The starting design is a nanobody that sits on its target, an anti-sigma factor antagonist from a Poribacteria bacterium, mainly through CDR1, with support from CDR2 and CDR3.

Target sequence: MAVNVRHRDNVVILELNGKIFGPAALEFKRAFEEQIASCAGTPKFLVDFADVTIMGSSGLGALTGAYVSVEQKGGLVAIINVGPNIQNLMIRSKLVEQFEPFDSEEEAIDALNAE

Starting nanobody: QVQLVESGGGLVQAGGSLRLSCAASGFKIWFLTMYWYRQAPGKEREWVAAIGPVGDSTEYADSVKGRFTISRDNAKNTVYLQMNSLKPEDTAVYYCYVKMRRDYWGQGTQVTVSA

This is the structural model for those sequences.
């Protein structure tokens, strides 16, 4: 599966796996959309890149589309474990300042739940 | 916990050089704009330099242009301020700063430039 969904401390955690393009990017997009739609309160999301090997333009598109939807609901999206290749991709794609990059799941959850 | 720790301050004669370091923890700097500020005794804290997430995007206050260089090492999660041709007017506590959803300041490092 391209994405595994977990819940912790009112944060939805999306664990990405493998090569995120084509059908896998669509799976990611749909999972994210389903979780956004099911949020009763302010949406708080953490995307974990630890097991991502490749991300294509469709994967980036899914991520940015989800960010817009979360922001429209007053929510937040944090990221962790982004490897150098994906870091470079995000910088080159001018996605800077959209996502908060933390050291760990624990730091991200603490920050997402802080006032 | 998000934390910024400055080091490298000290006493130096006018015309000398110092290199400040700001080690970040709890978050990753690769996707963020990082800042140096300073505060002289009895004065307001003032901006000194900034470095954007694209590694060559630097800006400087007019009072330090040509003398100070901000840089970053994303692998070490550290920001630097190389200060050359120091003047007594550069005497201040120097602070590392980042803005995510919240403002984060370091504790500061004292720089003293004697005539």
């Amino acid at each position: 599966m391209a994405v595994n969904v977990r819940h912790r401390d009112n944060v939805v955690i999306l664990e990405l796996n493998g090569k995120i393009f084509g059908p896998a990017a669509l799976e990611f997009k749909r999972a994210f959309e389903e979780q956004i739609a099911s949020c009763a309160g302010t949406p708080k999301f953490l995307v974990d890149f630890a097991d991502v090997t490749i991300m294509g333009s469709s994967g980036l598109g899914a991520l940015t589309g989800a960010y817009v939807s979360v922001e429209q609901k007053g929510g937040l999206v944090a990221i962790i474990n982004v490897g150098p290749n994906i870091q470079n991709l995000m910088i080159r794609s001018k996605l800077v300042e959209q996502f908060e990059p933390f050291d760990s799941e624990e730091e991200a959850i603490d920050a997402l739940n802080a006032e | 916990q998000v934390q910024l720790v400055e080091s490298g301050g000290g006493l130096v004669q006018a015309g000398g050089s110092l290199r400040l370091s700001c080690a970040a923890s709890g978050f990753k700097i690769w996707f963020l704009t990082m800042y140096w500020y300073r505060q002289a005794p009895g004065k307001e804290r003032e901006w000194v330099a900034a470095i954007g997430p694209v590694g060559d995007s630097t800006e400087y206050a007019d009072s330090v242009k040509g003398r100070f260089t901000i840089s970053r090492d994303n692998a070490k999660n550290t920001v630097y301020l190389q200060m050359n041709s120091l003047k007594p007017e550069d005497t201040a506590v120097y602070y590392c700063y980042v803005k995510m959803r919240r403002d984060y300041w370091g504790q500061g490092t004292q720089v003293t430039v004697s005539a």

Numbering runs sequentially along each chain and follows no antibody scheme. In CDR1, binder Gly26 and Lys28 pair with the backbone of target Asp103 and Pro101, while binder Trp30 and Phe31 cover a largely hydrophobic patch around target Met90. Pro53 of CDR2 rests against target Val96, and CDR3 reaches target Leu76, Glu100 and Ala114. All structures and binding outcomes here are computed predictions, and none has been measured.

## Candidate 1: K28S+D56G

K28S+D56G is predicted to diminish binding relative to the starting design. Binder Lys28 lies against target Asp103 and forms a salt bridge with it, whereas binder Asp56 has no lasting contact. The variant cannot be placed reliably. Losing the bridge is a plausible cause, although the two changes are not separated.

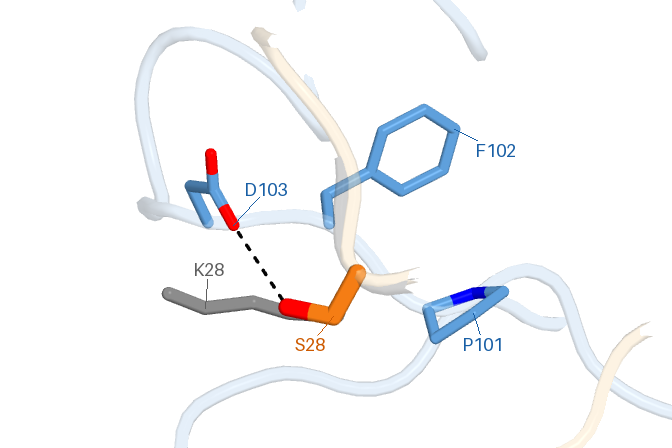
K28S near target Pro101, Phe102 and Asp103, with the old side chain gray, the new one orange and target residues blue. Here and below, any dashes link polar atoms that lie close in one sampled model; the description keeps to bonds found in a majority of the models.

## Candidate 2: W30L

With W30L, computed binding goes down. The binder's tryptophan spreads across target Ile79, Val82, Gln87, Met90, Ile91 and Pro101, and the leucine version has no dependable pose. Leucine is also hydrophobic, but probably too small to cover the same surface.

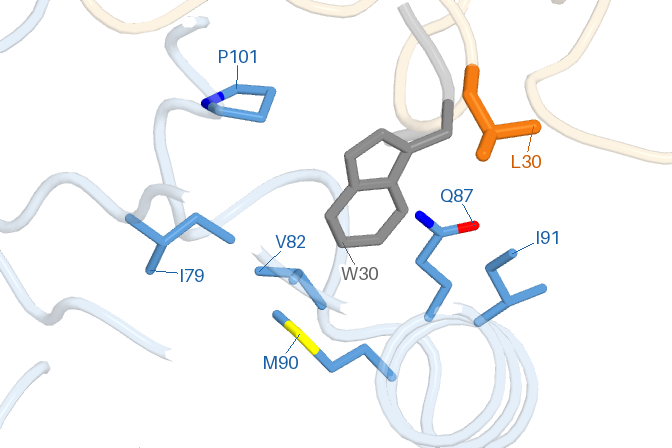
W30L among target Ile79, Val82, Gln87, Met90, Ile91 and Pro101.

## Candidate 3: G26H

Predicted binding is weaker for G26H. Binder Gly26 hydrogen-bonds through its backbone to target Asp103, and with histidine the placement becomes uncertain. Glycine allows close approaches and backbone angles that other residues find difficult, which this pairing may require.

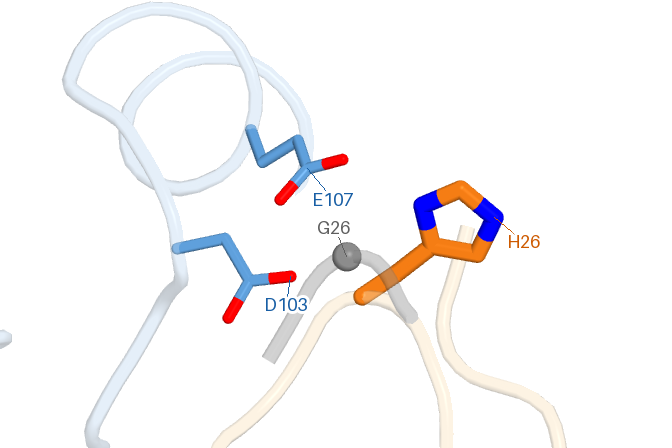
G26H beside target Asp103 and Glu107.

## Candidate 4: K28T

K28T lowers computed binding. Threonine could in principle keep the backbone bond to target Pro101, but it lacks the length and charge for lysine's salt bridge to target Asp103. No clear pose emerges, as with the serine-containing candidate, suggesting that the lysine side chain itself matters.

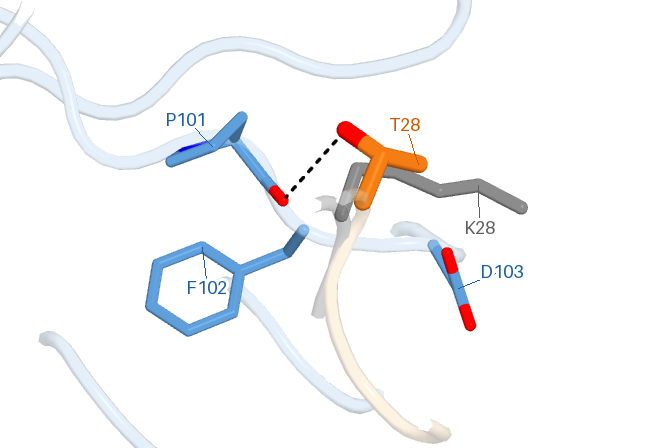
K28T with target Pro101, Phe102 and Asp103.

## Candidate 5: L32N

The L32N change is predicted to diminish binding. Binder Leu32 leans on the nonpolar ring of target Pro101. The new contacts are uncertain, but asparagine's polar amide is probably a poor partner for that ring.

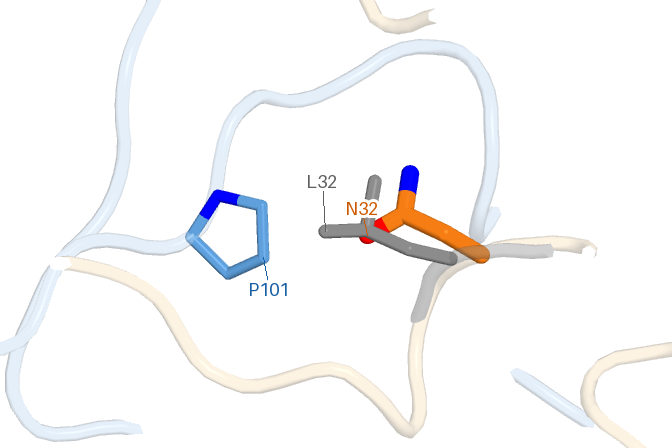
L32N next to target Pro101.

## Candidate 6: F31D

Computed binding falls with F31D. Binder Phe31 nestles among target Met90, Leu95, Val96 and Phe99, and the aspartate variant finds no convincing fit. A likely reason is the cost of stripping water from a carboxylate to place it among hydrophobic side chains.

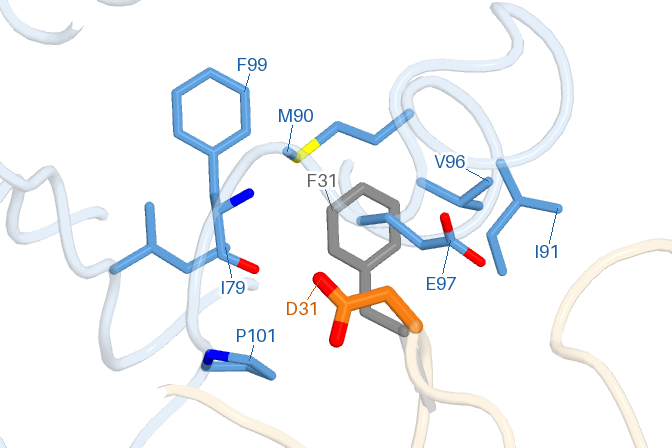
F31D laid onto the earlier design's pose, with target residues including Met90, Val96 and Phe99.

## Candidate 7: T33K+M100V

For T33K+M100V, predicted binding is weaker, so the starting design remains the running best. Binder Thr33 only grazes target Glu97, and binder Met100 lies along target Glu100. Lysine near a glutamate looks attractive, yet the variant has no reliable placement. The bulkier lysine, the shorter valine or both could be responsible.

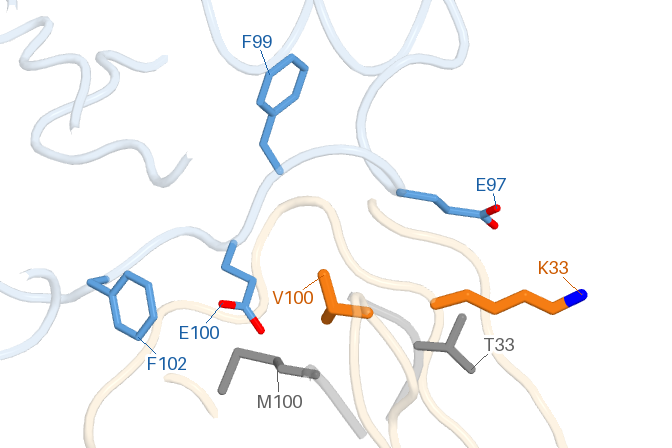
T33K+M100V near target Glu97, Phe99, Glu100 and Phe102.

## Candidate 8: G52N+G55D

G52N+G55D is predicted to boost binding and becomes the running best. Neither CDR2 position holds a steady contact with the target before or after, so direct contacts do not explain the gain. Replacing glycines may restrict the loop to a useful shape, but neither change can be credited alone.

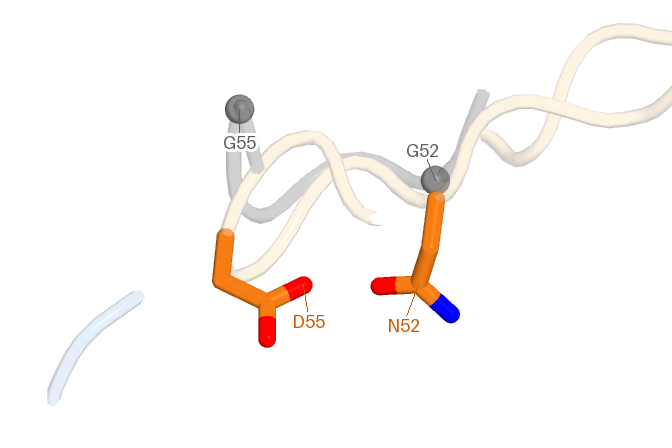
G52N+G55D, with no target residue close enough to be drawn.

## Candidate 9: L32Y

Adding L32Y to the new running best sends computed binding sharply down. Leucine's contact with target Pro101 gives way to an uncertain pose. Together with the asparagine result, this suggests a site suited to a moderately sized nonpolar side chain, with little room for a phenol ring.

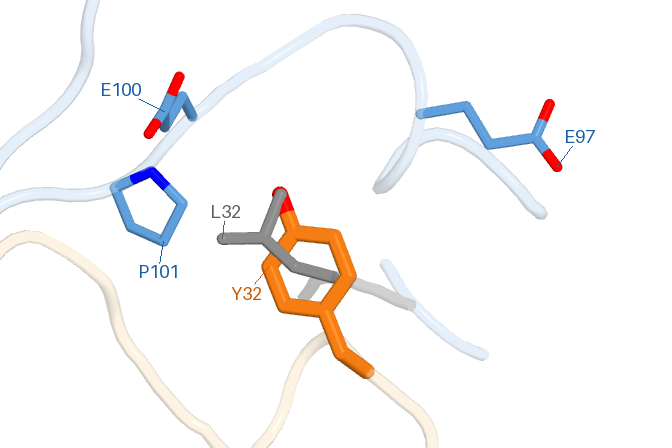
L32Y beside target Glu97, Glu100 and Pro101.

## Candidate 10: G26P

Predicted binding is far weaker with G26P. Proline has no backbone NH and tightly constrains the chain, either of which could upset the bonding between binder Gly26 and target Asp103. The variant's position is too uncertain to distinguish these explanations.

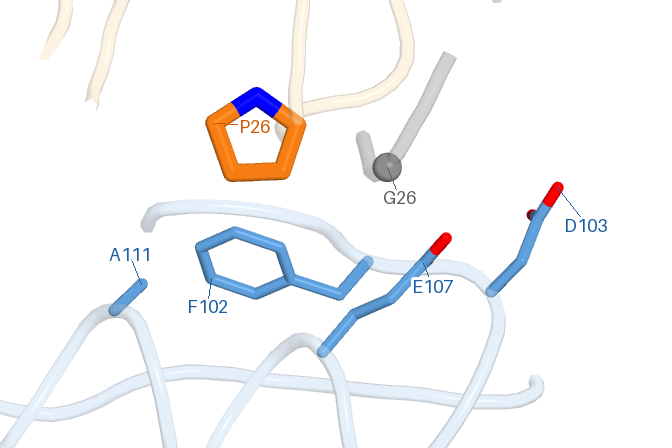
G26P near target Phe102, Asp103, Glu107 and Ala111.

## Candidate 11: P53R

P53R is predicted to diminish binding greatly. Binder Pro53 offers a compact nonpolar surface to target Val96, and the arginine version settles into no clear pose. A long, charged side chain probably suits valine poorly, and CDR2 may also miss proline's rigidity.

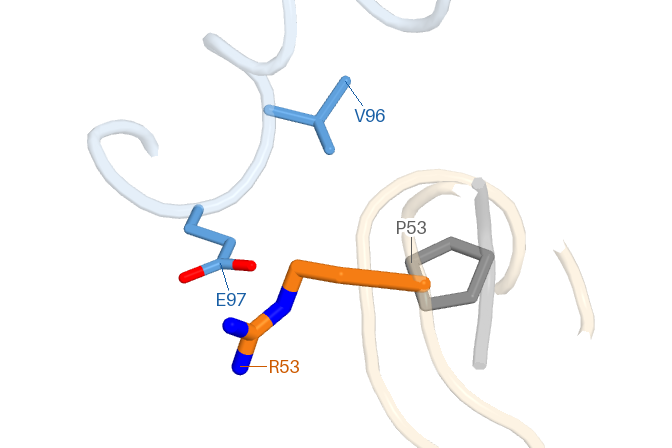
P53R with target Val96 and Glu97.

## Candidate 12: T33N

With T33N, computed binding goes down. In the running best, binder Thr33 now hydrogen-bonds to target Glu97. Asparagine can also donate hydrogen bonds, but the variant cannot be placed with confidence, so threonine's particular reach and shape may matter.

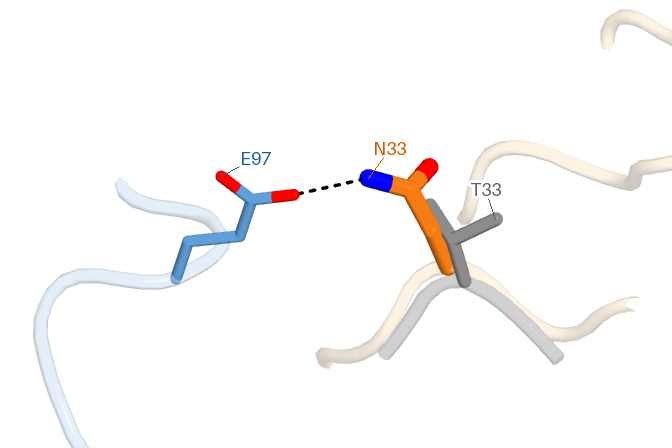
T33N next to target Glu97.

## Candidate 13: G26W

G26W makes predicted binding much weaker. Glycine's backbone bonds to target Asp103 have no dependable counterpart in the variant. After histidine and proline, the result with tryptophan strengthens the inference that this spot needs glycine's small size or flexibility.

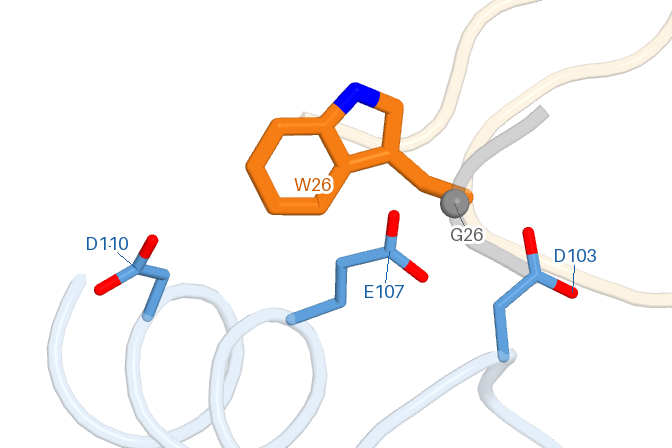
G26W near target Asp103, Glu107 and Asp110.

## Candidate 14: G26V+V54M

Computed binding drops steeply for G26V+V54M. Beforehand, binder Gly26 pairs with target Asp103 and binder Val54 touches target Val96; afterward, the arrangement is unresolved. The other glycine replacements make G26V the natural suspect, but the effect of V54M is not isolated.

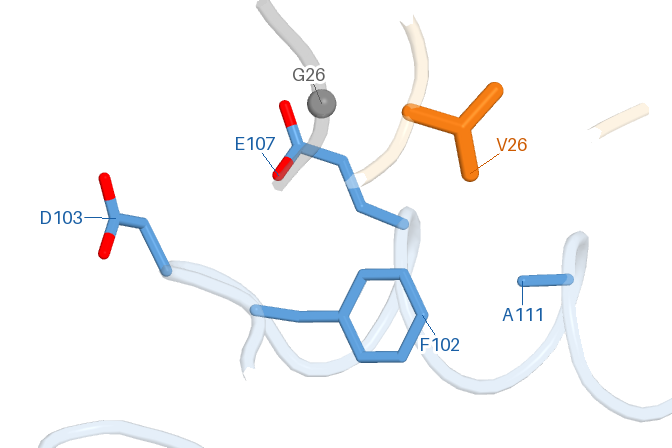
G26V with target Phe102, Asp103, Glu107 and Ala111.

## Candidate 15: F31I

F31I is predicted to boost binding greatly, and it joins G52N+G55D in the running best. Phenylalanine contacts target Met90, Leu95, Val96 and Phe99. Isoleucine keeps only Val96 from that set, but adds target Pro101 and a backbone-to-backbone hydrogen bond with target Glu97.

The smaller, branched side chain may let the loop settle close enough for the main chains to pair. Unlike aspartate, it also preserves the hydrophobic character of the position.

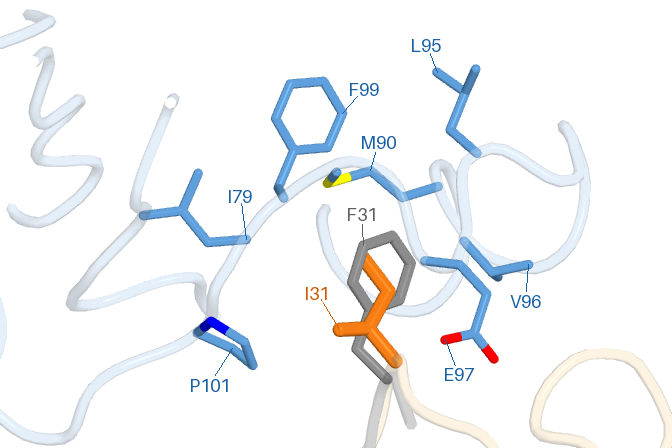
F31I among target residues including Met90, Leu95, Val96, Glu97, Phe99 and Pro101.

## Candidate 16: S57T

S57T leaves predicted binding essentially unchanged and is not carried forward. Neither serine nor threonine at this CDR2 position engages the target consistently, so the extra methyl group appears to matter little.

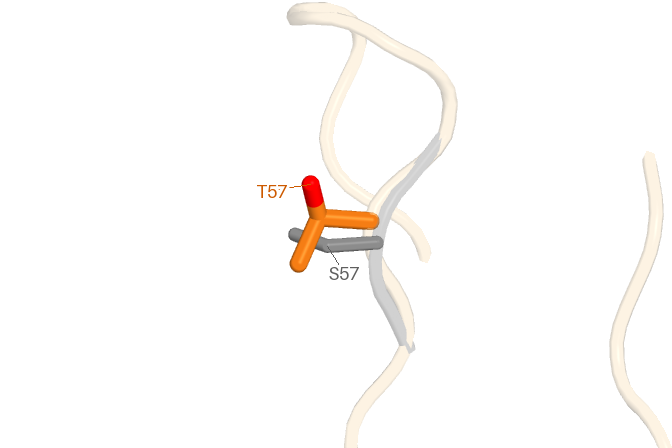
S57T, with no target residue near enough to show.

## Candidate 17: L32Y

When L32Y is tried alongside binder Ile31, computed binding again goes far down. Binder Leu32 still rests on target Pro101 in the running best, and tyrosine again leaves the pose in doubt. A smaller neighbor apparently does not make the ring acceptable.

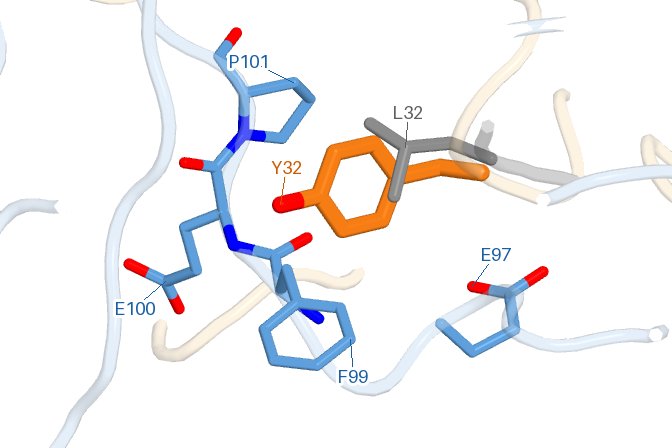
L32Y laid onto the earlier design's pose, near target Glu97, Phe99, Glu100 and Pro101.

## Candidate 18: R101Y

Predicted binding is much weaker after R101Y. Binder Arg101 lies against target Leu76 while its backbone bonds to target Glu100. The tyrosine variant has no trustworthy placement. A rigid ring probably cannot reproduce the fit of arginine's long, flexible chain and charged tip.

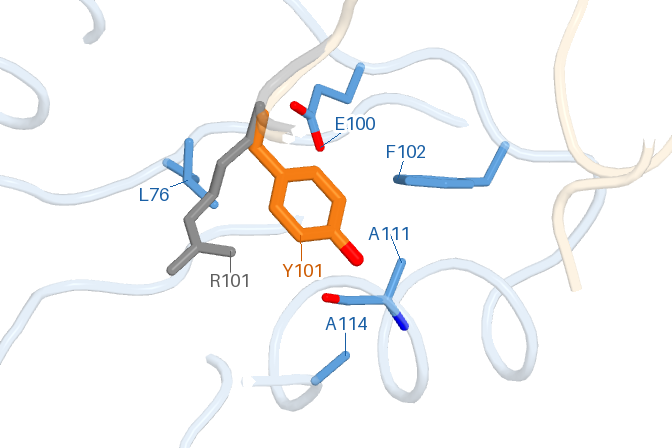
R101Y laid onto the earlier design's pose, with target Leu76, Glu100, Phe102, Ala111 and Ala114.

## Candidate 19: R102L

Computed binding goes up with R102L, and the change is kept. Binder Arg102 contacts target Ala114 and Glu115 and hydrogen-bonds to the Ala114 backbone, whereas leucine merely brushes Ala114.

The new contacts appear elsewhere. Binder Arg101 recovers the bonds to the backbone of target Ala111 and Ala114 seen in the starting design, and the backbone of binder Phe27 bonds to target Asp103. Removing one arginine may free its neighbor to engage the end of the target's last helix.

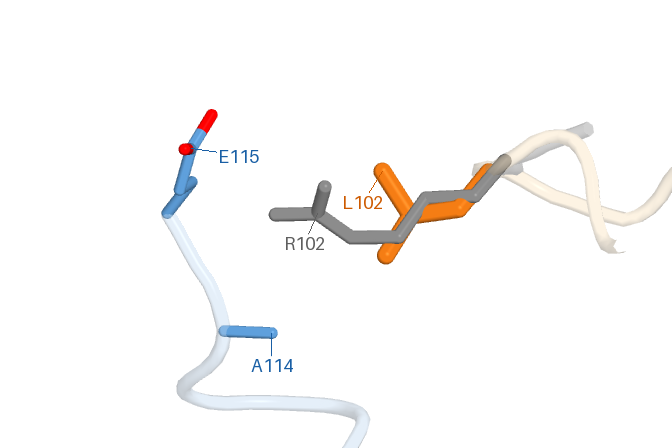
R102L beside target Ala114 and Glu115.

## What this target wants from a binder

The best design overall carries F31I+G52N+G55D+R102L. Its modelled interface is well defined, and its predicted binding is far stronger than that of the starting design.

Final nanobody: QVQLVESGGGLVQAGGSLRLSCAASGFKIWILTMYWYRQAPGKEREWVAAINPVDDSTEYADSVKGRFTISRDNAKNTVYLQMNSLKPEDTAVYYCYVKMRLDYWGQGTQVTVSA

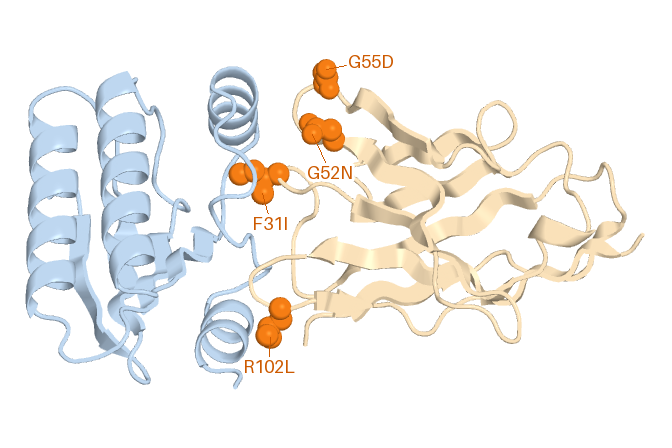
The final complex, with the target pale blue, the binder pale orange and side chains that differ from the start as orange spheres.

The predictions favor a CDR1 whose backbone pairs with target Glu97, Pro101 and Asp103. On the binder, that goes with glycine at 26, a lysine at 28 that reaches target Asp103, and a threonine at 33 that bonds to target Glu97. The hydrophobic positions each prefer their own size: broad tryptophan at 30, compact isoleucine at 31 and leucine at 32.

In CDR2, the favored arrangement keeps Pro53 and Val54 against target Val96, with the Asn52 and Asp55 pair apparently helping indirectly. In CDR3, Met100 lies against target Glu100 and Phe102, and Arg101 spans target Leu76 and the C-terminal backbone. Binder position 102 does better as leucine despite making less contact.

The predictions argue against replacing binder Gly26, Pro53 or Arg101, shortening Lys28 or Trp30, putting a negative charge at 31, or placing a polar or bulky aromatic side chain at 32.